Client: The target is a YopX protein domain-containing protein from Bacillota. The site puts acidic side chains beside strands bearing aromatic, aliphatic and basic groups. How should a minibinder meet that mixture of charge and grease?

The target sequence is: MFRFIINATGKFHSGSLIYYKEEDSFDFVPSRNADISLLVGYIHIGIDSETMTAQQVWGLYPCEGWVEKTLDIPSFIEGELIVEGDIQPGMTYRLDGSEKWTAKFNSQTGWVCIGESEIIKSDTIIKFAENTIAVINDSKLKSLWLKPELE

The starting binder is: NKKIFNILDEFLEEALFSVSLAKFKIVKKIARKIRRYVRRGKSVEEIGELIRELAEEVPDNEKLKEIARRVMEEVIREGEEASQ

Computed backbone of the complex, before any changes:
């Protein structure tokens, strides 16, 4: 079981989140050292084992299945997303149940939401990297919100 | 191209939990390039070289090598159909 802890530092990992349509893939440039991968559906969250903080997302994620939706980006704080659990360097872990998550896409704004798109008052919303937002409730990840540059 | 991509996805799903994360990142990069080449209509020979590279990254994993062979078989079959 993974727990997600927020440290509201006011800082996030700067860079470019890119979606390459011909390769069906997200990348983050420049890529930061991340020797742990947490698989959320088909998206990897790169985690640095020295800090246990999320660095960036990446992964092969075909856009054909994305469902067009009008999405309102939630208000967010900026900071570190810390991952707690029995996690070791060099390993990939699956977030249980996330393989059932679906992606919703607002083509007018460019935002993609993977997971639960409804936001409630008790949610904490954190931007931990450029155009990369996590929604956390009771130390559990509910969704990822991504605004990639399309290439 | 759907069938080729489905078999490539099968390769990556198997690899994710059977090789190290470092190795998985390498094979995923090659698989992304295979997808790009297939979409661009590159030759069977060009795509086949990438599939060989993919299999060479996992020389001791017979299951992954078999899936790579199935990718190659499908690439050949689609190439033969396209050259009617």
């Amino acid at each position: 079981m993974f727990r997600f802890i927020i440290n509201a530092t006011g800082k996030f990992h700067s860079g470019s989140l890119i979606y390459y349509k011909e390769e069906d893939s997200f990348d983050f440039v420049p890529s930061r050292n991340a020797d742990i991968s947490l698989l959320v559906g088909y998206i990897h969250i790169g985690i640095d084992s020295e800090t246990m903080t999320a660095q960036q997302v990446w992964g092969l994620y075909p856009c054909e299945g994305w469902v067009e939706k009008t999405l309102d980006i939630p208000s967010f704080i900026e900071g570190e997303l810390i991952v707690e659990g029995d996690i070791q360097p060099g390993m990939t872990y699956r977030l249980d149940g996330s393989e059932k998550w679906t992606a919703k896409f607002n083509s007018q704004t460019g935002w993609v939401c993977i997971g639960e798109s409804e936001i409630i008052k008790s949610d904490t919303i954190i931007k931990f990297a450029e155009n990369t937002i996590a929604v956390i409730n009771d130390s559990k990840l509910k969704s990822l919100w991504l605004k990639p540059e399309l290439e | 191209n759907k069938k080729i991509f489905n078999i490539l996805d099968e390769f990556l799903e198997e690899a994710l939990f059977s090789v190290s994360l470092a190795k998985f990142k390498i094979v995923k990069k090659i698989a992304r390039k295979i997808r790009r080449y297939v979409r661009r209509g590159k030759s069977v020979e060009e795509i086949g070289e990438l599939i060989r590279e993919l299999a060479e990254e996992v020389p001791d994993n017979e299951k992954l090598k078999e899936i790579a062979r199935r990718v190659m078989e499908e690439v050949i079959r689609e190439g033969e159909e396209a050259s009617q």

Consultant: We can compare each candidate with the parent, meaning the best design up to that point. All the structures and outcomes here come from computer models, and none has been checked by experiment.

Client: Take F17->W with R36->H. In the binder's first helix, F17 lies against target R94. In its second, R36 touches target E22 and forms a salt bridge with E23.

Consultant: The pair is a large predicted loss, and the binder cannot be placed reliably. Histidine is shorter than arginine and mostly neutral, so it probably gives up the salt bridge, while tryptophan may be too bulky. Either could be responsible.

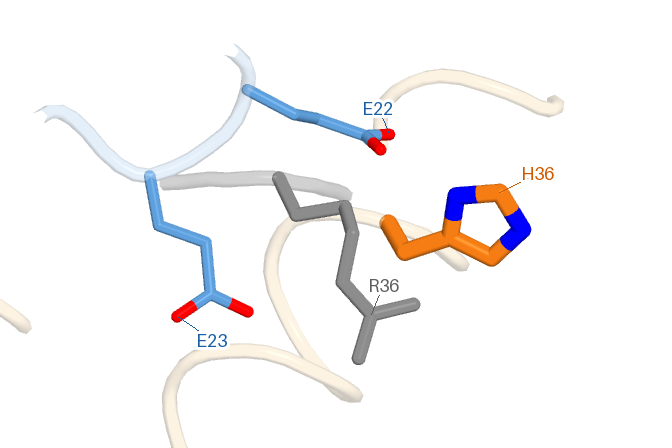
R36->H beside target E22 and E23, with the old side chain gray, the new one orange and target residues blue. Dashes in these pictures mark polar contacts in a single prediction; the text counts only contacts that most of the models share.

Client: What about S20->P? This serine in the binder's loop only grazes target G90.

Consultant: It ranks higher and becomes the parent. Proline also just brushes G90, but binder K28 gains a hydrogen bond to target H44. Proline restricts the backbone, so it may steady the loop and help position the second helix.

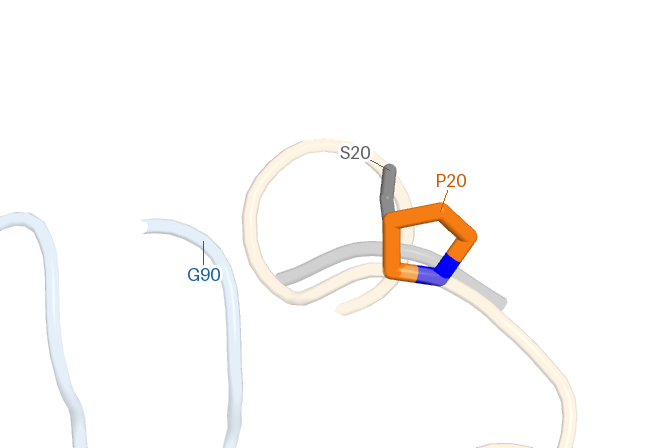
S20->P near target G90.

Client: And K28->Q with R32->H? K28 hydrogen-bonds to target H44 and rests on W58 and L60. R32 pairs with target E23 and D27 and hydrogen-bonds to S25.

Consultant: That is predicted to impair binding severely, with no dependable arrangement of the complex. Removing two positive charges near an acidic surface is a plausible cause, though their effects cannot be separated.

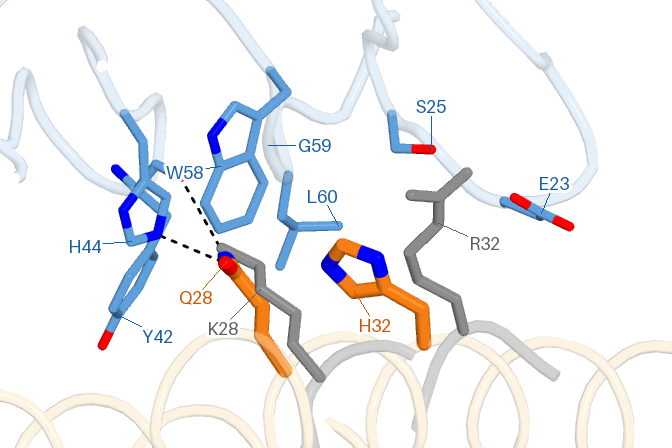
R32->H and K28->Q with target residues including E23, S25, H44 and W58.

Client: Consider L16->F with R39->F. L16 touches target L39 and T92. R39 forms a salt bridge with target D24 and hydrogen-bonds to the backbone of K21 and E22.

Consultant: This candidate ranks far lower, and its placement is uncertain. Phenylalanine can supply neither arginine's charge nor its side-chain hydrogen bonds, and a ring at binder position 16 may also fit poorly.

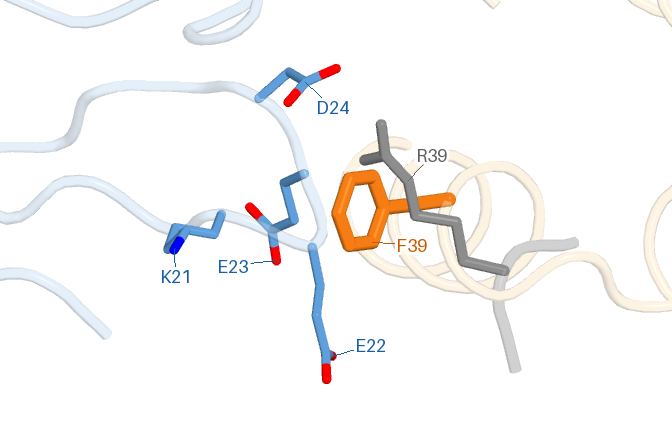
R39->F beside target K21, E22, E23 and D24.

Client: How about L12->A with K25->L? L12 skims target L60, while K25 lies on target W58 and hydrogen-bonds to the backbone of A34.

Consultant: Together they are expected to hurt badly. A12 has no lasting contact, and L25 keeps target W58 but loses the hydrogen bond. Binder K28 also loses its bond to target H44, although binder L16 and F17 gain contacts with target H44 and L39, respectively. The added packing apparently cannot make up for what is lost.

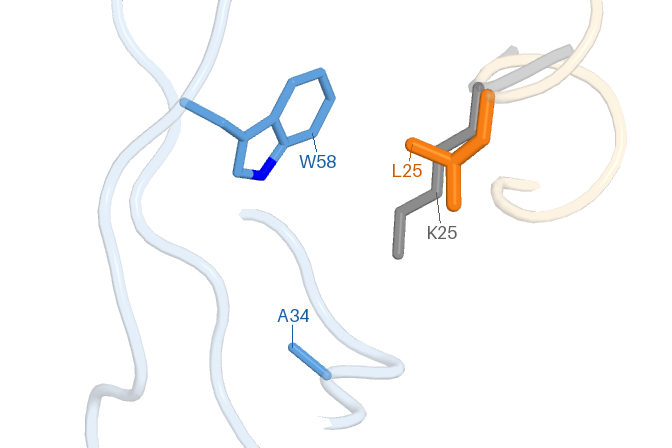
K25->L with target A34 and W58.

Client: What does F17->E do alone, where the ring rests against target R94?

Consultant: It is predicted to be very damaging and leaves no trustworthy pose. Glutamate might seem a natural partner for arginine, but the ring probably offers a broad packing surface, perhaps with a cation-pi attraction, that a carboxylate cannot replace.

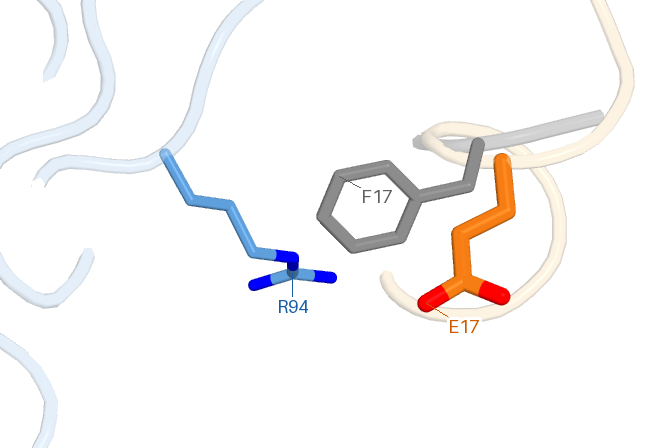
F17->E beside target R94.

Client: And D9->I? That aspartate in the first helix makes only glancing contact with target L60.

Consultant: The result is a large predicted loss, with no settled position for the binder. So faint a contact does not explain it.

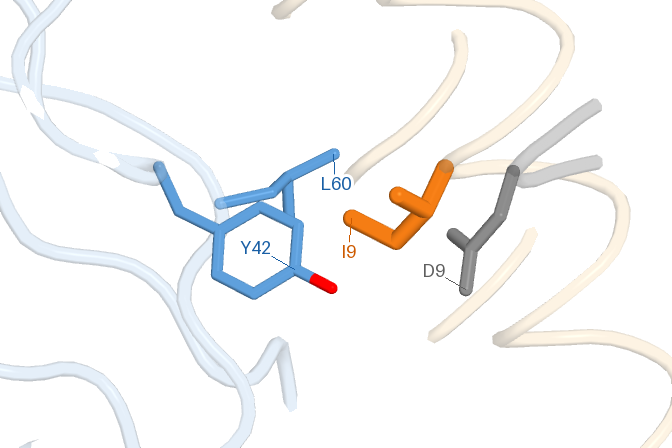
D9->I near target Y42 and L60.

Client: Suppose F17->D comes with F24->N. F17 leans on target R94, and F24, in the second helix, on target H44 and W58.

Consultant: The candidate ranks far below the parent and has no reliable docking geometry. Two large rings become small polar groups, which probably removes too much packing surface.

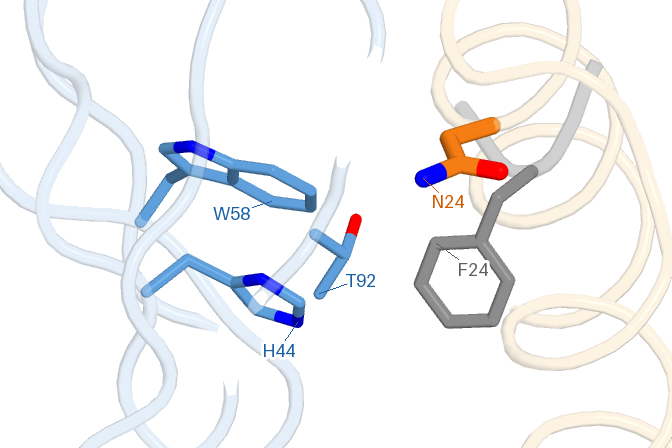
F24->N with target H44, W58 and T92, the variant overlaid on the parent's pose.

Client: What of P20->L with I34->L? P20 lightly touches target G90, and I34, in the second helix, has no consistent target contact.

Consultant: These are predicted to impair binding greatly, and the pose is unresolved. The contacts offer little explanation. Losing proline could loosen the loop, or the leucine at 34 could disturb the binder's own packing.

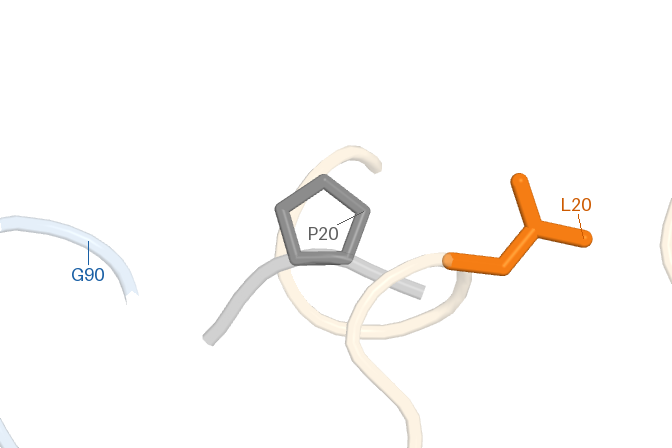
P20->L near target G90, the variant overlaid on the parent's pose.

Client: Now take F24->L with R39->K. F24 sits against target H44 and W58, while R39 engages target D24 and the backbone of K21 and E22.

Consultant: This is a predicted gain, and both replacements enter the parent. L24 touches target T92 instead. K39 keeps the salt bridge to target D24 and the backbone bond to K21, but not the one to E22. A few packing contacts disappear elsewhere, including binder L16 against target T92. Leucine may fit more easily while lysine preserves the charge, but neither can be credited alone.

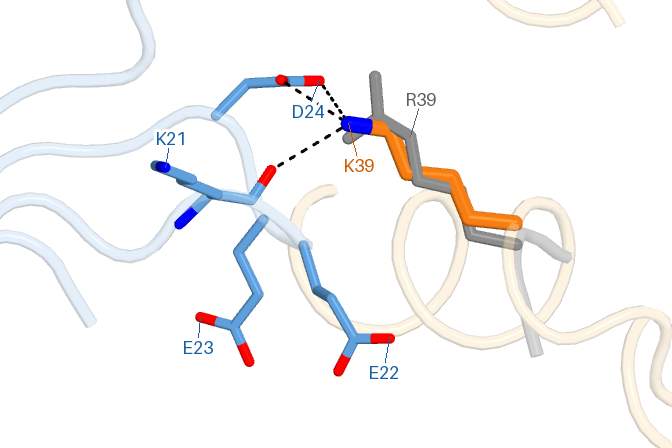
R39->K beside target K21, E22, E23 and D24.

Client: What happens with R32->Y and R40->K? R32 bridges to target E23 and D27 and bonds to S25. R40 lies against target E22 and pairs with its charge.

Consultant: The candidate ranks lower. K40 retains its salt bridge, but Y32 turns to target L60 and P62. Binder K25 and K29 pick up the abandoned acids, while hydrogen bonds to the target backbone at A34 and G90 vanish, as does binder R35's bridge to target D24. That suggests a shifted, less favorable fit.

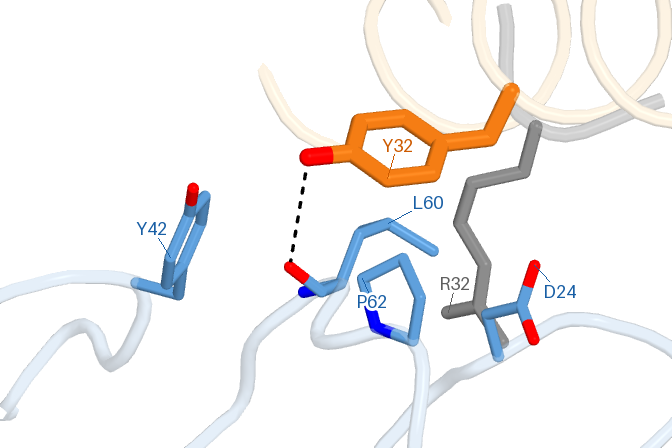
R32->Y with target D24, Y42, L60 and P62, the parent overlaid on the new pose.

Client: And L16->F with L21->H? L16 touches target L39. L21 nestles against target D35, I36, S37 and G90, with a backbone-to-backbone hydrogen bond to G90.

Consultant: They are expected to hurt severely, and no convincing complex emerges. A polar ring may suit L21's niche poorly, but phenylalanine at 16 also appears in an earlier large loss, so both are suspect.

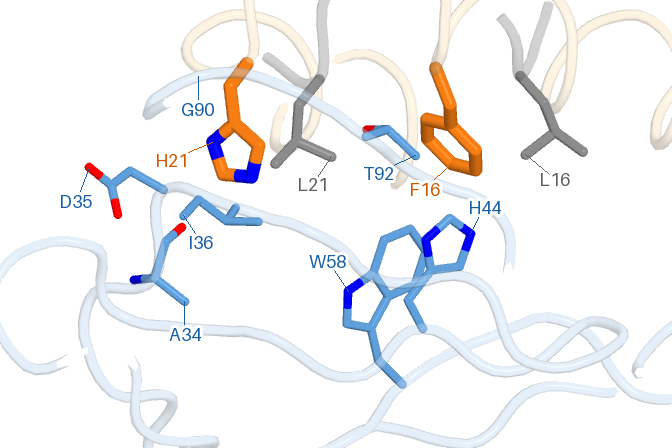
L21->H and L16->F with target residues including D35, I36, G90 and T92.

Client: How does L16->Q fare alone, given that leucine's contact with target L39?

Consultant: It is predicted to be tolerated, ranking about level, so the parent stays. Q16 still touches target L39 and adds a hydrogen bond to H44. Binder F17 gains target L39, while binder L24 loses target T92. Position 16 appears not to need a purely hydrophobic side chain.

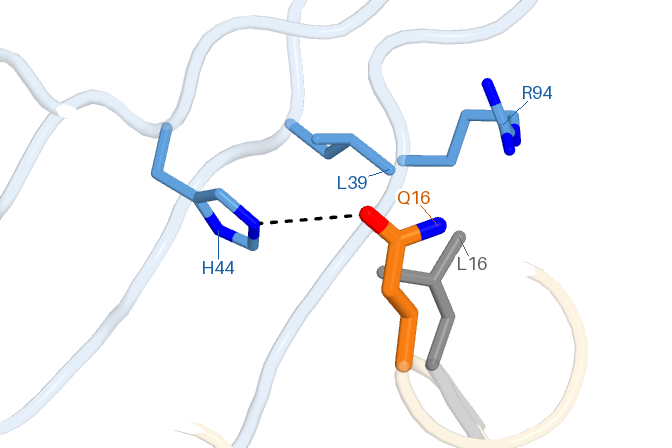
L16->Q with target L39, H44 and R94.

Client: Consider F17->M with R35->Y. In this parent, F17 contacts target T92, Y93 and R94. R35 rests on target L60 and forms a salt bridge with D24.

Consultant: That brings a large predicted loss, without a credible pose. Tyrosine cannot keep the charge pairing, and methionine lacks the flat aromatic face, so either could contribute.

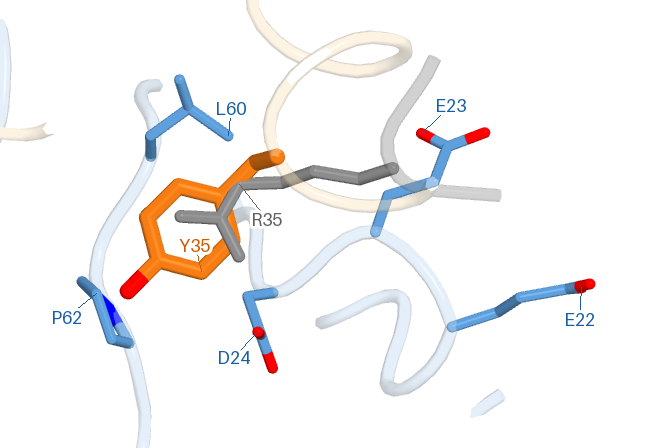
R35->Y with target residues including D24, L60 and P62.

Client: What about L16->W with K39->Q? L16 meets target L39, and binder K39 engages target D24, E22 and the K21 backbone.

Consultant: It ranks far lower, and the binder's position is undetermined. Glutamine can donate hydrogen bonds but cannot form a salt bridge, and tryptophan may crowd the target's strands.

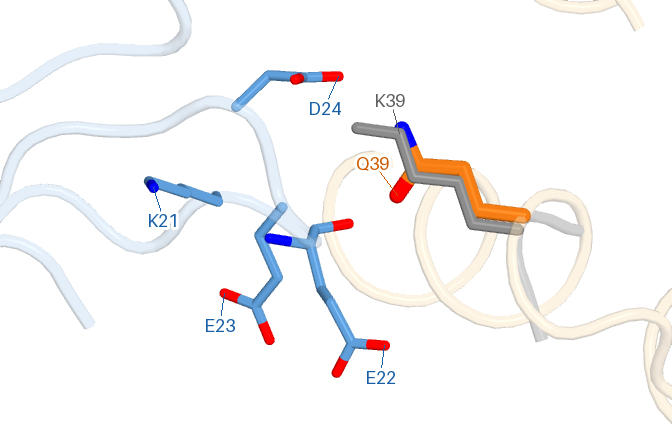
K39->Q with target K21, E22, E23 and D24, the variant overlaid on the parent's pose.

Client: Take E13->R with L16->E. E13 forms a salt bridge with target R94, and L16 touches target L39.

Consultant: The pair is predicted to improve binding, and both are carried forward. E16 takes over the bridge to target R94 while still touching L39. R13 lies against target Y42, though its charge is close to R94's. Moving the acid one helical turn seems to preserve the pairing and free position 13 for new packing, but the two replacements are not assessed separately.

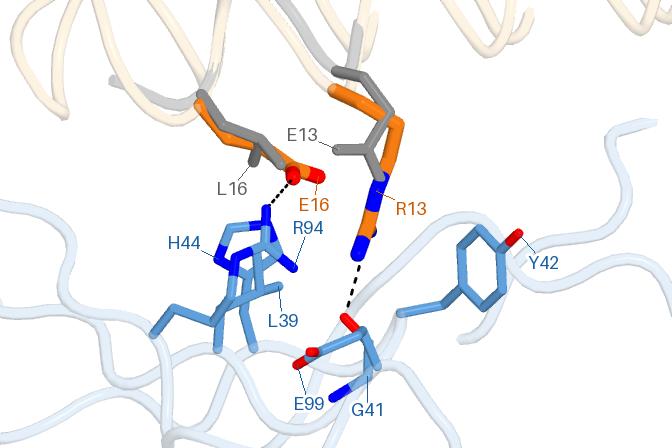
L16->E and E13->R with target residues including L39, Y42 and R94.

Client: And F17->L with R32->E? F17 contacts target R94. R32 pairs with target E23 and D27, bonds to S25 and touches L60.

Consultant: This is predicted to be highly damaging. L17 has no stable contact, and E32 keeps only target L60. Binder K25 and K29 reach the acids instead, while binder R13 leaves target Y42 and binder K28 leaves target W58. Charge repulsion and loss of the ring are both likely contributors.

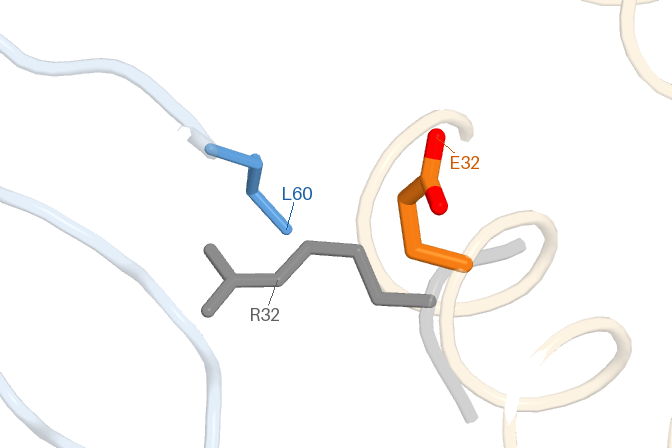
R32->E beside target L60, the parent overlaid on the new pose.

Client: What about L21->Q with L24->F? L21 sits among target D35, I36, S37 and G90, and L24 touches target T92.

Consultant: The candidate ranks far lower and cannot be docked with confidence. Earlier parents accommodate phenylalanine at 24, so suspicion leans toward the polar glutamine in leucine's niche, although that remains an inference.

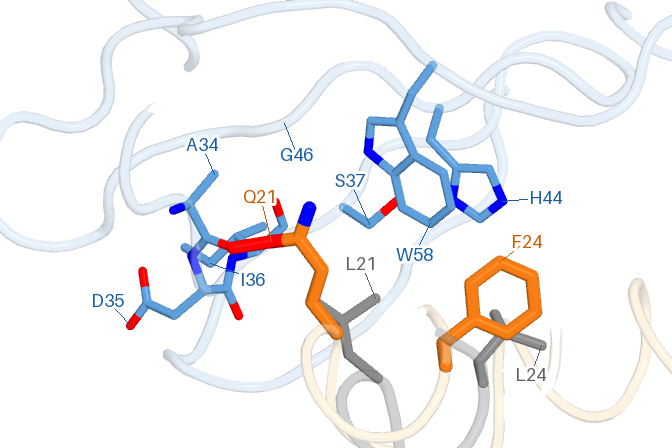
L21->Q and L24->F with target residues including D35, I36, S37, H44 and W58.

Client: How about R13->G with L21->M? R13 rests on target Y42 near R94, and L21 occupies that same niche by target I36 and G90.

Consultant: It is a large predicted loss. G13 has no persistent contact, whereas M21 keeps target D35, I36, S37 and the backbone bond to G90. Binder L24 loses target T92, and target L60 exchanges binder R32 for L12. Glycine removes the Y42 contact and may weaken the helix, though methionine's different shape could matter too.

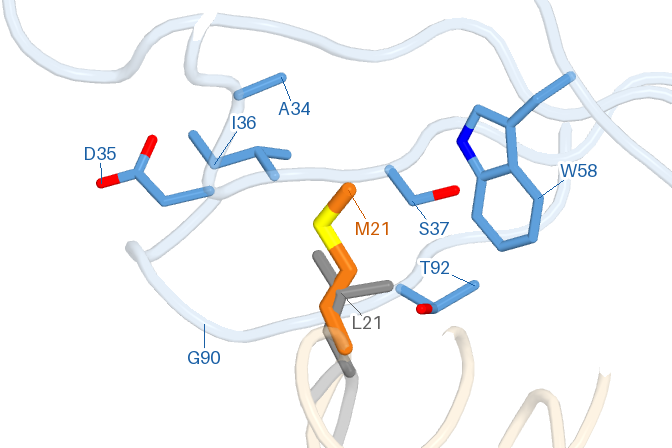
L21->M with target residues including D35, I36, S37 and G90.

Client: Which design comes out best overall?

Consultant: The one carrying E13->R, L16->E, S20->P, F24->L and R39->K. It ranks far higher than the start, and its interface is predicted with confidence.

Its sequence is: NKKIFNILDEFLREAEFSVPLAKLKIVKKIARKIRRYVKRGKSVEEIGELIRELAEEVPDNEKLKEIARRVMEEVIREGEEASQ

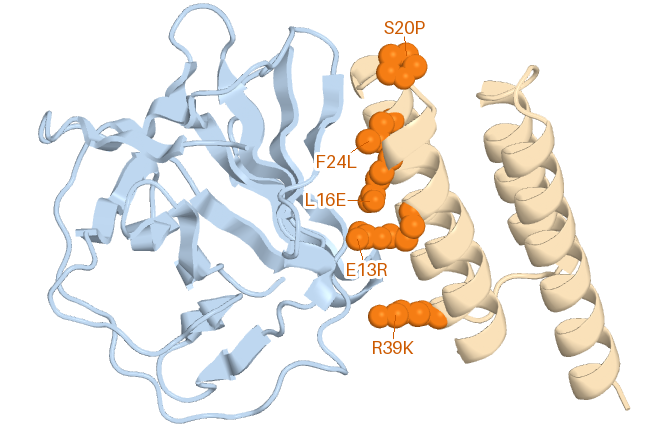
The final complex, with the target pale blue, the binder pale orange and side chains that differ from the start as orange spheres.

Client: So what does this target want from a binder?

Consultant: The predictions favor a positively charged second helix facing the target's E22, E23, D24 and D27. Binder R32, R35, R36, K39 and R40 supply the salt bridges. Nearby, binder K25 and K28 lie along target W58 and hydrogen-bond to the A34 backbone and H44, a double role suited to lysine's long chain and polar tip.

They also favor proline in the binder's loop at 20, leucine at 21 against target D35 to S37 and G90, and leucine at 24 by target T92. On the first helix, the preferred combination is phenylalanine at 17 and glutamate at 16 around target R94, with arginine at 13 on target Y42.

They argue against an acid at binder position 17 and isoleucine at 9. More tentatively, because those replacements come in pairs, they disfavor removing the second helix's positive charges, placing large rings at 16 or polar groups at 21, and putting glycine at 13.